The target was a bacterial galactosyldiacylglycerol synthase, or possibly one domain of it, and the binder was a nanobody (VHH).

Target sequence: MISLKLKDTGTYLGTVEERDLQVLINQLEEEHKADTDYFICLDTIDLLAENGGSKHLISLLQQAVGESEGVEIAWTKG

Starting nanobody: DVQLVESGGGLVQAGGSLRLSCAASGFTFDTATEYWGRQAPGKGREWVSDIIVSDGSTYYASSVKGRFTISRDNAKNTLYLQMNNLKPEDTALYYCVKVVLRGGRFDGDVWGQGTQVTVSS

Structure prediction before any mutation:
């Protein structure tokens, strides 16, 4: 079970399955494997949707970004 | 102060059903996501189910999928969890959380104290 949160406030966004985390890692973390946080913008969401991101993952990220330029999210295993 | 109050827990035999409710006391507030978690004795918290308020999408942990149904009464701002075919391993303190929106932005979260569900074999 993987919890996604806003990095700045710790606000819980939702929970995703490990396969969704693997999509995040594969698409966003290729050269920087130590990080557990990601900057997500609309282009990021489009990339994830094209590369196997589940509807659940995409919905949570769209809600987090809203009308902003992007947000930093973090994940924890729990 | 706003509090979330869970109800509907209790003792039930395996195979039985319970319906949990979670309501805010006082006044309503806008929320982004509402969810149920649970904590079994001596274990960490486990996410159970959530609902995305904006479009009504629902999601479930694999351990409860097909047995539990999350729903929300928008008029009453009340979150529900229908639990069917209960198993002893579902025994836990069940709590709700609502992620608050203010002016279209996330503004923290509110937690309930929890309601005990005990499933006997």
């Amino acid at each position: 079970m993987i919890s996604l949160k806003l990095k700045d406030t710790g606000t819980y966004l939702g929970t995703v399955e490990e396969r969704d985390l693997q999509v995040l890692i594969n698409q966003l973390e290729e050269e920087h494997k130590a990080d557990t946080d990601y900057f997500i913008c609309l282009d990021t969401i489009d990339l994830l949707a094209e590369n196997g991101g589940s509807k659940h993952l995409i919905s949570l990220l769209q809600q987090a970004v809203g009308e902003s330029e992007g947000v930093e999210i973090a994940w924890t295993k729990g | 102060d706003v509090q979330l109050v869970e109800s509907g827990g209790g003792l039930v035999q395996a195979g039985g059903s319970l319906r949990l409710s979670c309501a805010a006391s006082g006044f309503t507030f806008d929320t982004a996501t509402e969810y149920w978690g649970r904590q079994a004795p001596g274990k960490g918290r486990e996410w159970v189910s959530d609902i995305i308020v904006s479009d009504g999408s629902t999601y479930y942990a694999s351990s409860v999928k097909g047995r539990f149904t999350i729903s929300r009464d928008n008029a009453k701002n009340t979150l529900y969890l229908q639990m069917n075919n209960l198993k002893p391993e579902d025994t836990a303190l069940y709590y709700c959380v609502k992620v608050v929106l203010r002016g279209g932005r996330f503004d923290g979260d509110v937690w309930g104290q929890g309601t005990q569900v005990t499933v006997s074999s």

The site on the target took in a loop and strand from Gly10 to Glu17, a helix from His56 to Val65, the following loop through Ser68, and Met1 and Leu6. Numbering ran sequentially along each chain, with no antibody scheme.

All structures and outcomes here came from a structure prediction model, so real binding could differ. The starting nanobody, which the model could not place reliably on the target, was the initial running best.

## Round 1: positions 32 and 59

With p.Ala32Gln + p.Tyr59Ser, predicted affinity was lower than at the start. The swaps put polar side chains in CDR1 and CDR2, but neither design had a trustworthy pose, so contacts could not explain the drop.

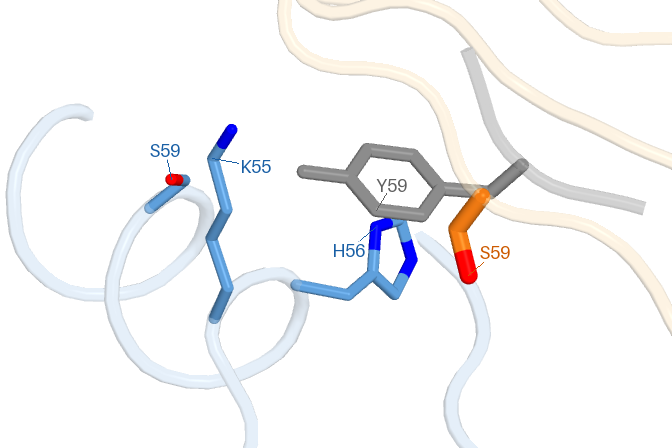
The binder's p.Tyr59Ser is shown with target Lys55, His56 and Ser59, the old side chain in gray, the new one in orange and target residues in blue. Here and below, any dashes link polar atoms that lie close in one sampled model; the text goes by what most predictions agree on, which may be fewer bonds.

## Round 2: position 57

The CDR2 swap p.Ser57Arg made the nanobody less likely to bind, by the model. A small hydroxyl side chain became long and positive, but the placement stayed uncertain and offered no explanation.

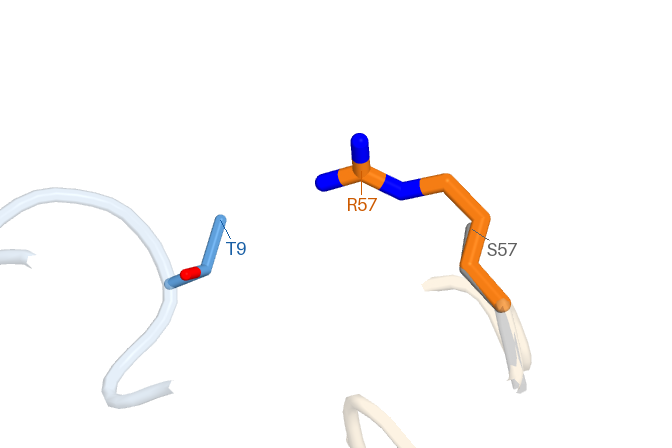
The p.Ser57Arg swap is shown with target Thr9, the old binder laid onto the new pose.

## Round 3: positions 59 and 109

Predicted affinity was lower for p.Tyr59Arg + p.Asp109Asn. CDR2 gained a positive charge and CDR3 lost a negative one, with no dependable interface to interpret. The starting sequence remained the running best.

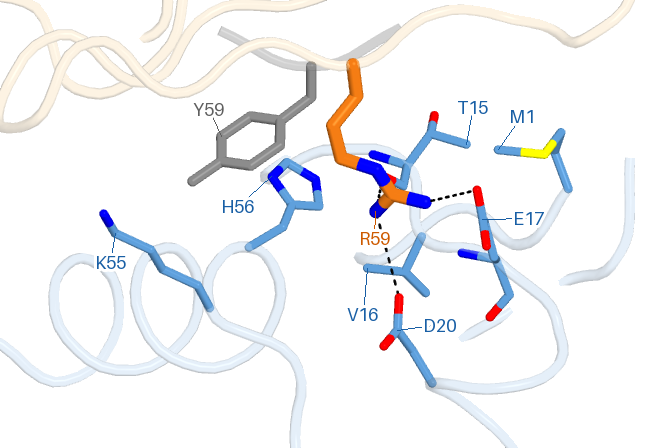
Here p.Tyr59Arg appears with target residues including Thr15, Glu17, Asp20 and His56.

## Round 4: positions 106 and 109

With p.Phe106Leu + p.Asp109Glu, predicted affinity was higher, and both CDR3 swaps were carried forward. A credible pose now emerged. Binder Leu106 rested against target Leu6 and Ala64, while binder Glu109 hydrogen-bonded to the backbone of target Tyr12.

Leucine may have fitted that nonpolar patch better than a rigid ring, and glutamate's extra methylene may have brought its carboxylate within reach of the backbone. Neither swap was tested alone.

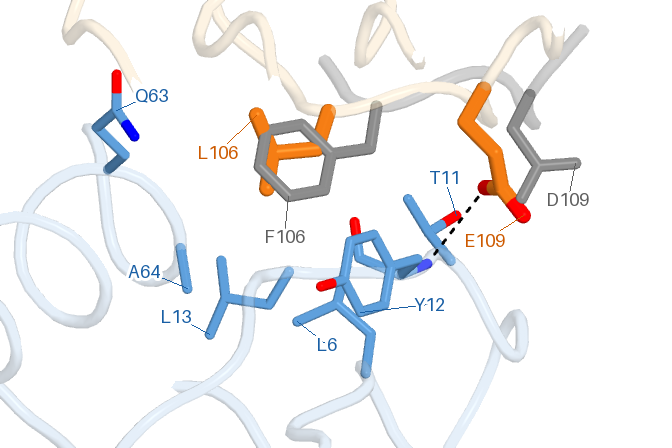
Both p.Phe106Leu and p.Asp109Glu are drawn with target residues including Leu6, Tyr12 and Ala64.

## Round 5: positions 33 and 108

The model rated p.Thr33Asn + p.Gly108Pro less likely to bind than the running best. In CDR1, Thr33 had hydrogen-bonded to target Gln63, whereas Asn33 bonded to the backbone of target Leu13. In CDR3, Gly108 had made a backbone hydrogen bond to target Thr11, which Pro108 only grazed. Proline's restricted backbone and missing amide hydrogen could have contributed.

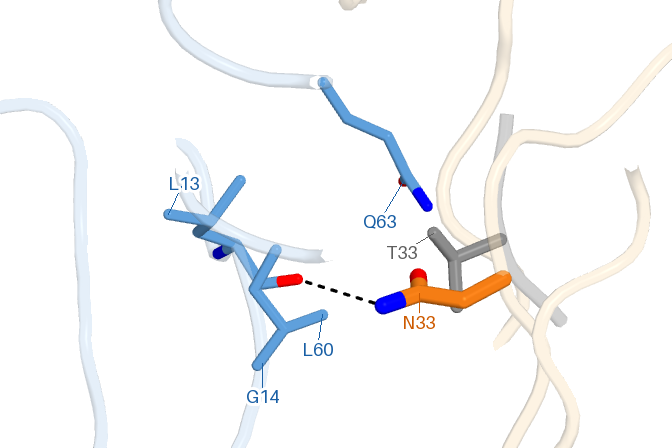
This view shows p.Thr33Asn with target Leu13, Gly14, Leu60 and Gln63.

## Round 6: positions 32 and 52

Combining p.Ala32Tyr + p.Ile52Leu gave lower predicted affinity. Binder Ala32 had just brushed target Gln63, and Ile52 in CDR2 had lain against target Ser59 and Gln63. The variant could not be placed reliably. Tyrosine may have been too bulky beside the helix, though the two effects were not separated.

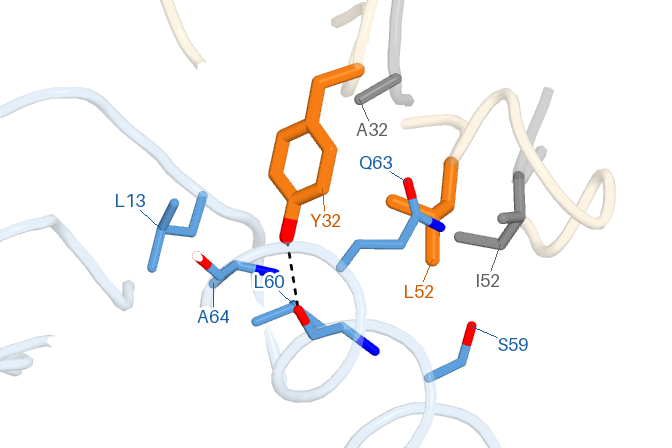
The pair p.Ala32Tyr + p.Ile52Leu is shown with target residues including Ser59, Leu60 and Gln63.

## Round 7: position 32

On its own, p.Ala32Leu made predicted affinity much higher and became part of the running best. Where alanine had hardly reached target Gln63, leucine packed against target Leu13, Leu60 and Gln63, plausibly filling a hydrophobic space between strand and helix.

The pose also shifted. Binder Thr33 gave up its bond to target Gln63, settling against target Tyr12 and bonding to the Leu13 backbone. Framework Trp47 traded packing against target Thr15 and His56 for a hydrogen bond to Tyr12.

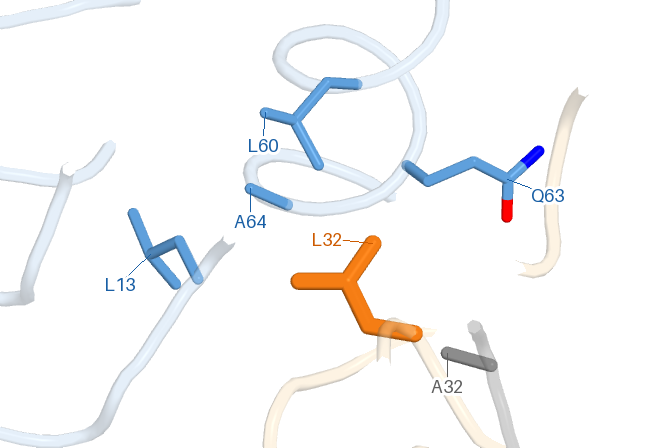
Target Leu13, Leu60, Gln63 and Ala64 are drawn with p.Ala32Leu.

## Round 8: positions 50 and 59

After p.Asp50Met + p.Tyr59Asn, the design was far less likely to bind, by the model. In CDR2, Asp50 had hydrogen-bonded to target Tyr12 and Thr15, while Tyr59 had covered target Met1, Thr15 and His56 and bonded to that histidine. No reliable pose survived, perhaps because methionine could not replace the carboxylate's bonds and asparagine lacked the ring's broad surface.

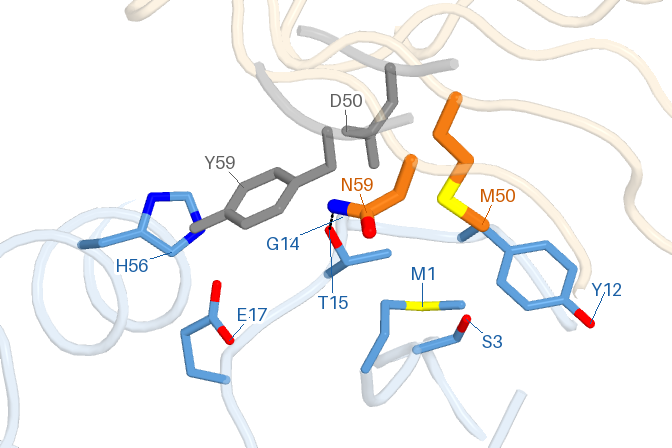
The pair p.Asp50Met + p.Tyr59Asn appears with target residues including Met1, Tyr12, Thr15 and His56.

## Round 9: positions 55 and 59

For p.Asp55Glu + p.Tyr59Gly, predicted affinity was much lower. Both original CDR2 residues had hydrogen-bonded to target His56, and the variant had no settled placement. Removing the tyrosine ring was a plausible cause, although a longer acid might also have fitted poorly beside the histidine.

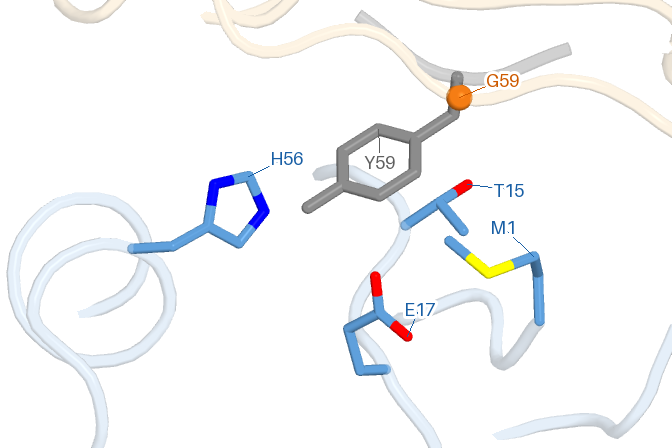
Here p.Tyr59Gly is drawn with target Met1, Thr15, Glu17 and His56.

## Round 10: positions 52 and 57

The pair p.Ile52Leu + p.Ser57Arg made binding more likely, by the model, and both were kept. Binder Ile52 had contacted target Gly14 and His56; Leu52 contacted His56 and Leu60. Binder Ser57 had hydrogen-bonded to target His56, whereas Arg57 lay against it and formed a salt bridge with target Glu17.

Binder Tyr59 gained packing against target Val16 and Glu17 and switched its hydrogen bond from His56 to Glu17. Binder Leu32 lost contact with target Leu60, and binder Asp50 lost its bond to the target Thr15 backbone. Both swaps had appeared in rejected designs, suggesting that context mattered.

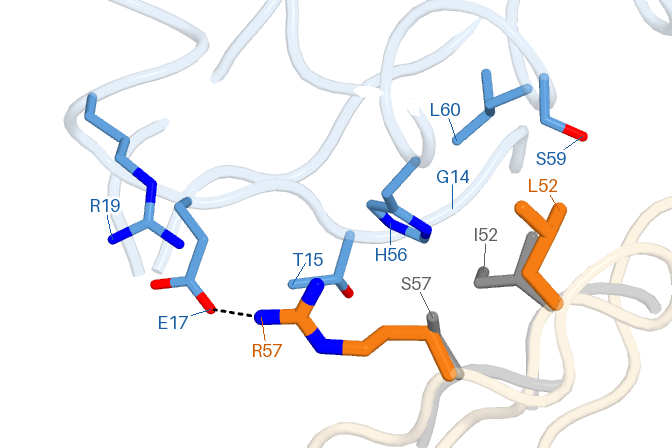
This view shows p.Ile52Leu + p.Ser57Arg with target residues including Gly14, Glu17, His56 and Leu60.

## Round 11: position 99

Predicted affinity was lower with p.Val99Ser in CDR3. Valine had only skimmed target Thr11 and Tyr12, and serine added a hydrogen bond to the Tyr12 backbone. Binder Thr33 and Leu106 gained packing, but binder Leu52 and Tyr59 lost their respective contacts with target Leu60 and Val16. Those losses, or the cost of stripping water from a hydroxyl, may have outweighed the new bond.

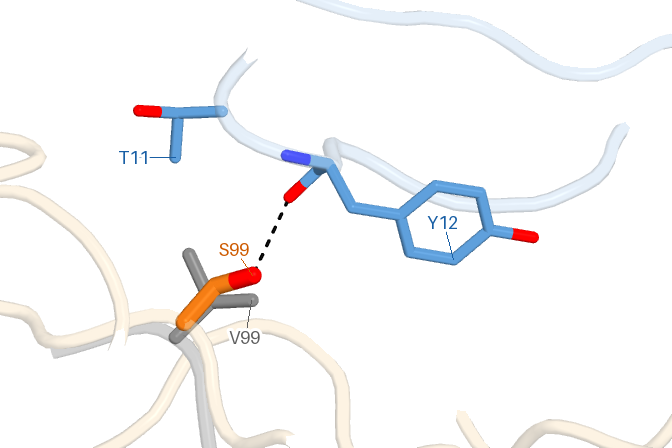
Target Thr11 and Tyr12 are shown with p.Val99Ser.

## Round 12: positions 33 and 50

With p.Thr33Trp + p.Asp50Asn, the model found binding far less likely. Binder Thr33 and Asp50 had both sat against target Tyr12 while hydrogen-bonding along that stretch of the target. The pose became uncertain. Tryptophan probably crowded the strand, and the neutral amide may have disturbed the bonds that aspartate had accepted.

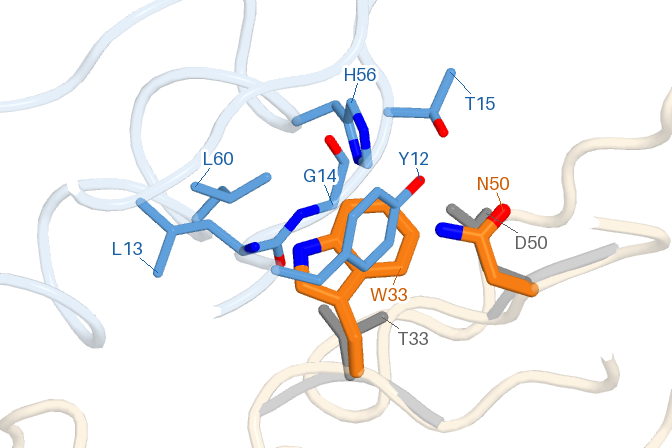
The p.Thr33Trp + p.Asp50Asn variant is laid onto the earlier design's pose, with target residues including Tyr12, Leu13 and Thr15.

## Round 13: position 57

The reversion p.Arg57Ser lowered predicted affinity. Serine touched and hydrogen-bonded to target His56, but the salt bridge to target Glu17 disappeared, as did binder Tyr59's bond to that glutamate and binder Asp55's bond to the histidine. Recovered contacts, including binder Leu32 against target Leu60, apparently did not compensate. This single swap showed that the model favored arginine in this background.

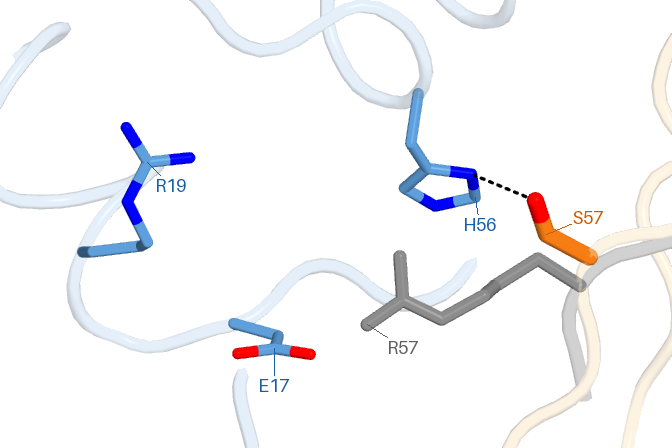
The p.Arg57Ser swap is drawn with target Glu17, Arg19 and His56.

## Round 14: position 33

Introducing p.Thr33Tyr left predicted affinity much lower. Threonine had fitted against target Tyr12 and bonded to the Leu13 backbone; with tyrosine, the model could not settle on a pose. Alongside the tryptophan variant, this suggested too little room for an aromatic ring.

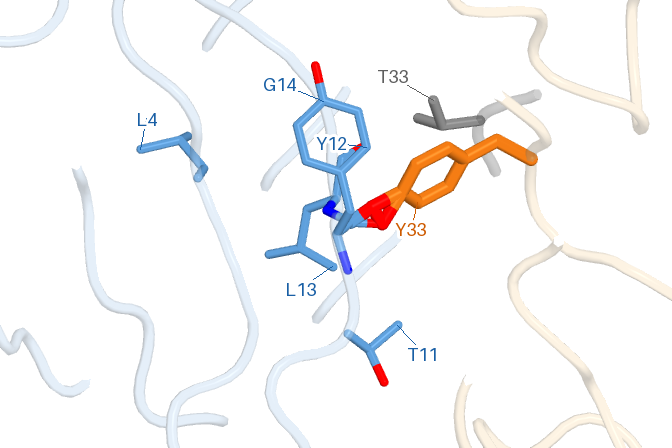
Here p.Thr33Tyr appears with target Leu4, Thr11, Tyr12, Leu13 and Gly14.

## Round 15: positions 52 and 99

The design carrying p.Leu52Ser + p.Val99Trp was far less likely to bind, by the model, and its placement was unreliable. Serine removed the nonpolar bulk that had met target His56 and Leu60, while tryptophan put a large ring where valine had lightly touched target Thr11 and Tyr12. Lost packing, crowding or both could have been responsible.

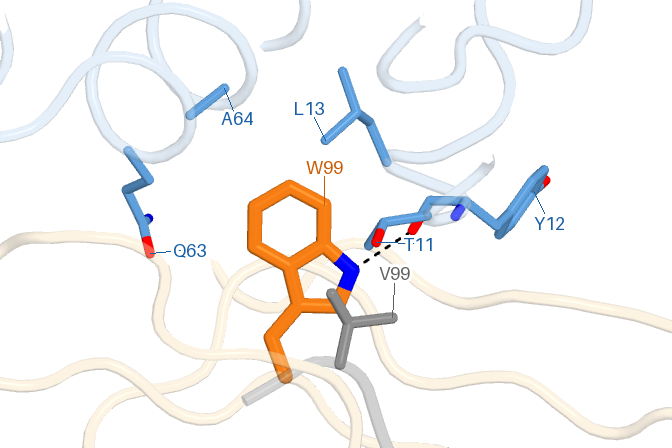
This view shows p.Val99Trp with target residues including Thr11, Tyr12 and Leu13.

## Round 16: positions 57 and 102

Predicted affinity came out lower for p.Arg57Ser + p.Arg102Tyr. Binder Ser57 scarcely reached target His56, and the salt bridge to target Glu17 was gone, along with binder Tyr59's bond to it. Neither residue at CDR3 position 102 held a consistent target contact, so losing Arg57 was the likelier cause, in line with round 13.

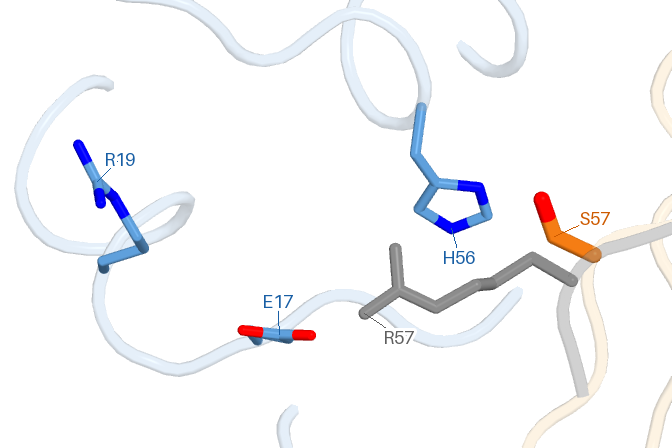
Target Glu17, Arg19 and His56 are shown with p.Arg57Ser.

## Round 17: positions 50 and 55

With p.Asp50Gln + p.Asp55Asn, predicted affinity was much lower. Binder Asp50 had hydrogen-bonded to target Tyr12 and Thr15, and binder Asp55 to target His56. Replacing both acids with amides left no dependable pose. Amides can still form hydrogen bonds, so charge or exact geometry probably mattered at one or both positions.

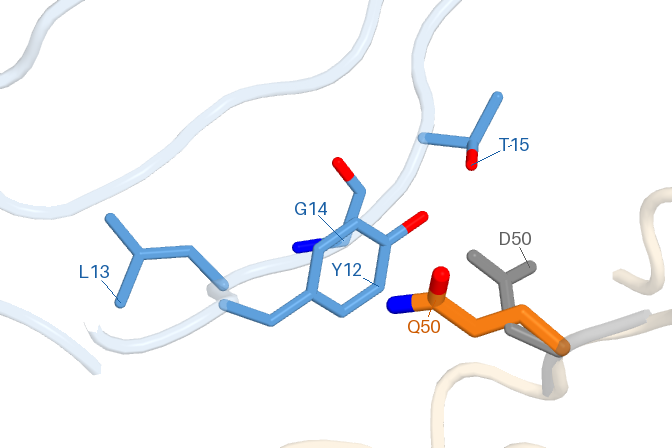
The p.Asp50Gln swap is shown with target Tyr12 through Thr15, the variant laid onto the earlier design's pose.

## What the predictions favored

The best design overall came from round 10 and carried p.Ala32Leu + p.Ile52Leu + p.Ser57Arg + p.Phe106Leu + p.Asp109Glu. Its predicted affinity was much higher than at the start, and its interface was modelled with confidence.

Final nanobody: DVQLVESGGGLVQAGGSLRLSCAASGFTFDTLTEYWGRQAPGKGREWVSDILVSDGRTYYASSVKGRFTISRDNAKNTLYLQMNNLKPEDTALYYCVKVVLRGGRLDGEVWGQGTQVTVSS

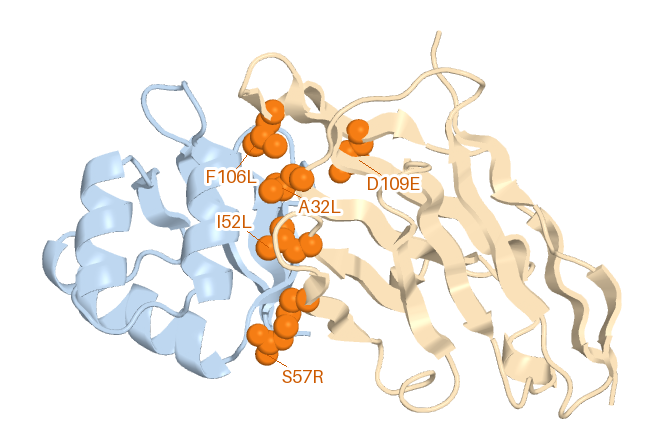
The whole final complex is shown with the target in pale blue, the binder in pale orange and the side chains that differ from the start as orange spheres.

The predictions favored leucines at binder positions 32, 52 and 106, together covering target Leu6, Leu13, Leu60 and Ala64. Only Leu32 was isolated by a single swap. Along the target's loop and strand, they favored precise polar contacts: a compact binder Thr33 at the target Leu13 backbone, binder Asp50 at target Tyr12 and Thr15, and binder Glu109 at the target Tyr12 backbone.

Around target Glu17 and His56, the preferred binder combination was a long, positive Arg57, an aromatic Tyr59 and a short, acidic Asp55, although positions 50, 55 and 59 were only ever changed in paired swaps. Untested binder residues completed the interface: Tyr35 and Trp47 at target Tyr12, Ser54 at target Ser59 and Gln63, and Gly104 and Arg105 at the target Glu67 backbone.

By the model, the changes to avoid were aromatic rings at binder position 33 and serine in place of Arg57 or Val99, even when it added a hydrogen bond. Paired swaps also argued against replacing the CDR2 aspartates, shrinking Leu52 or Tyr59, and putting tyrosine at 32, tryptophan at 99 or proline at 108.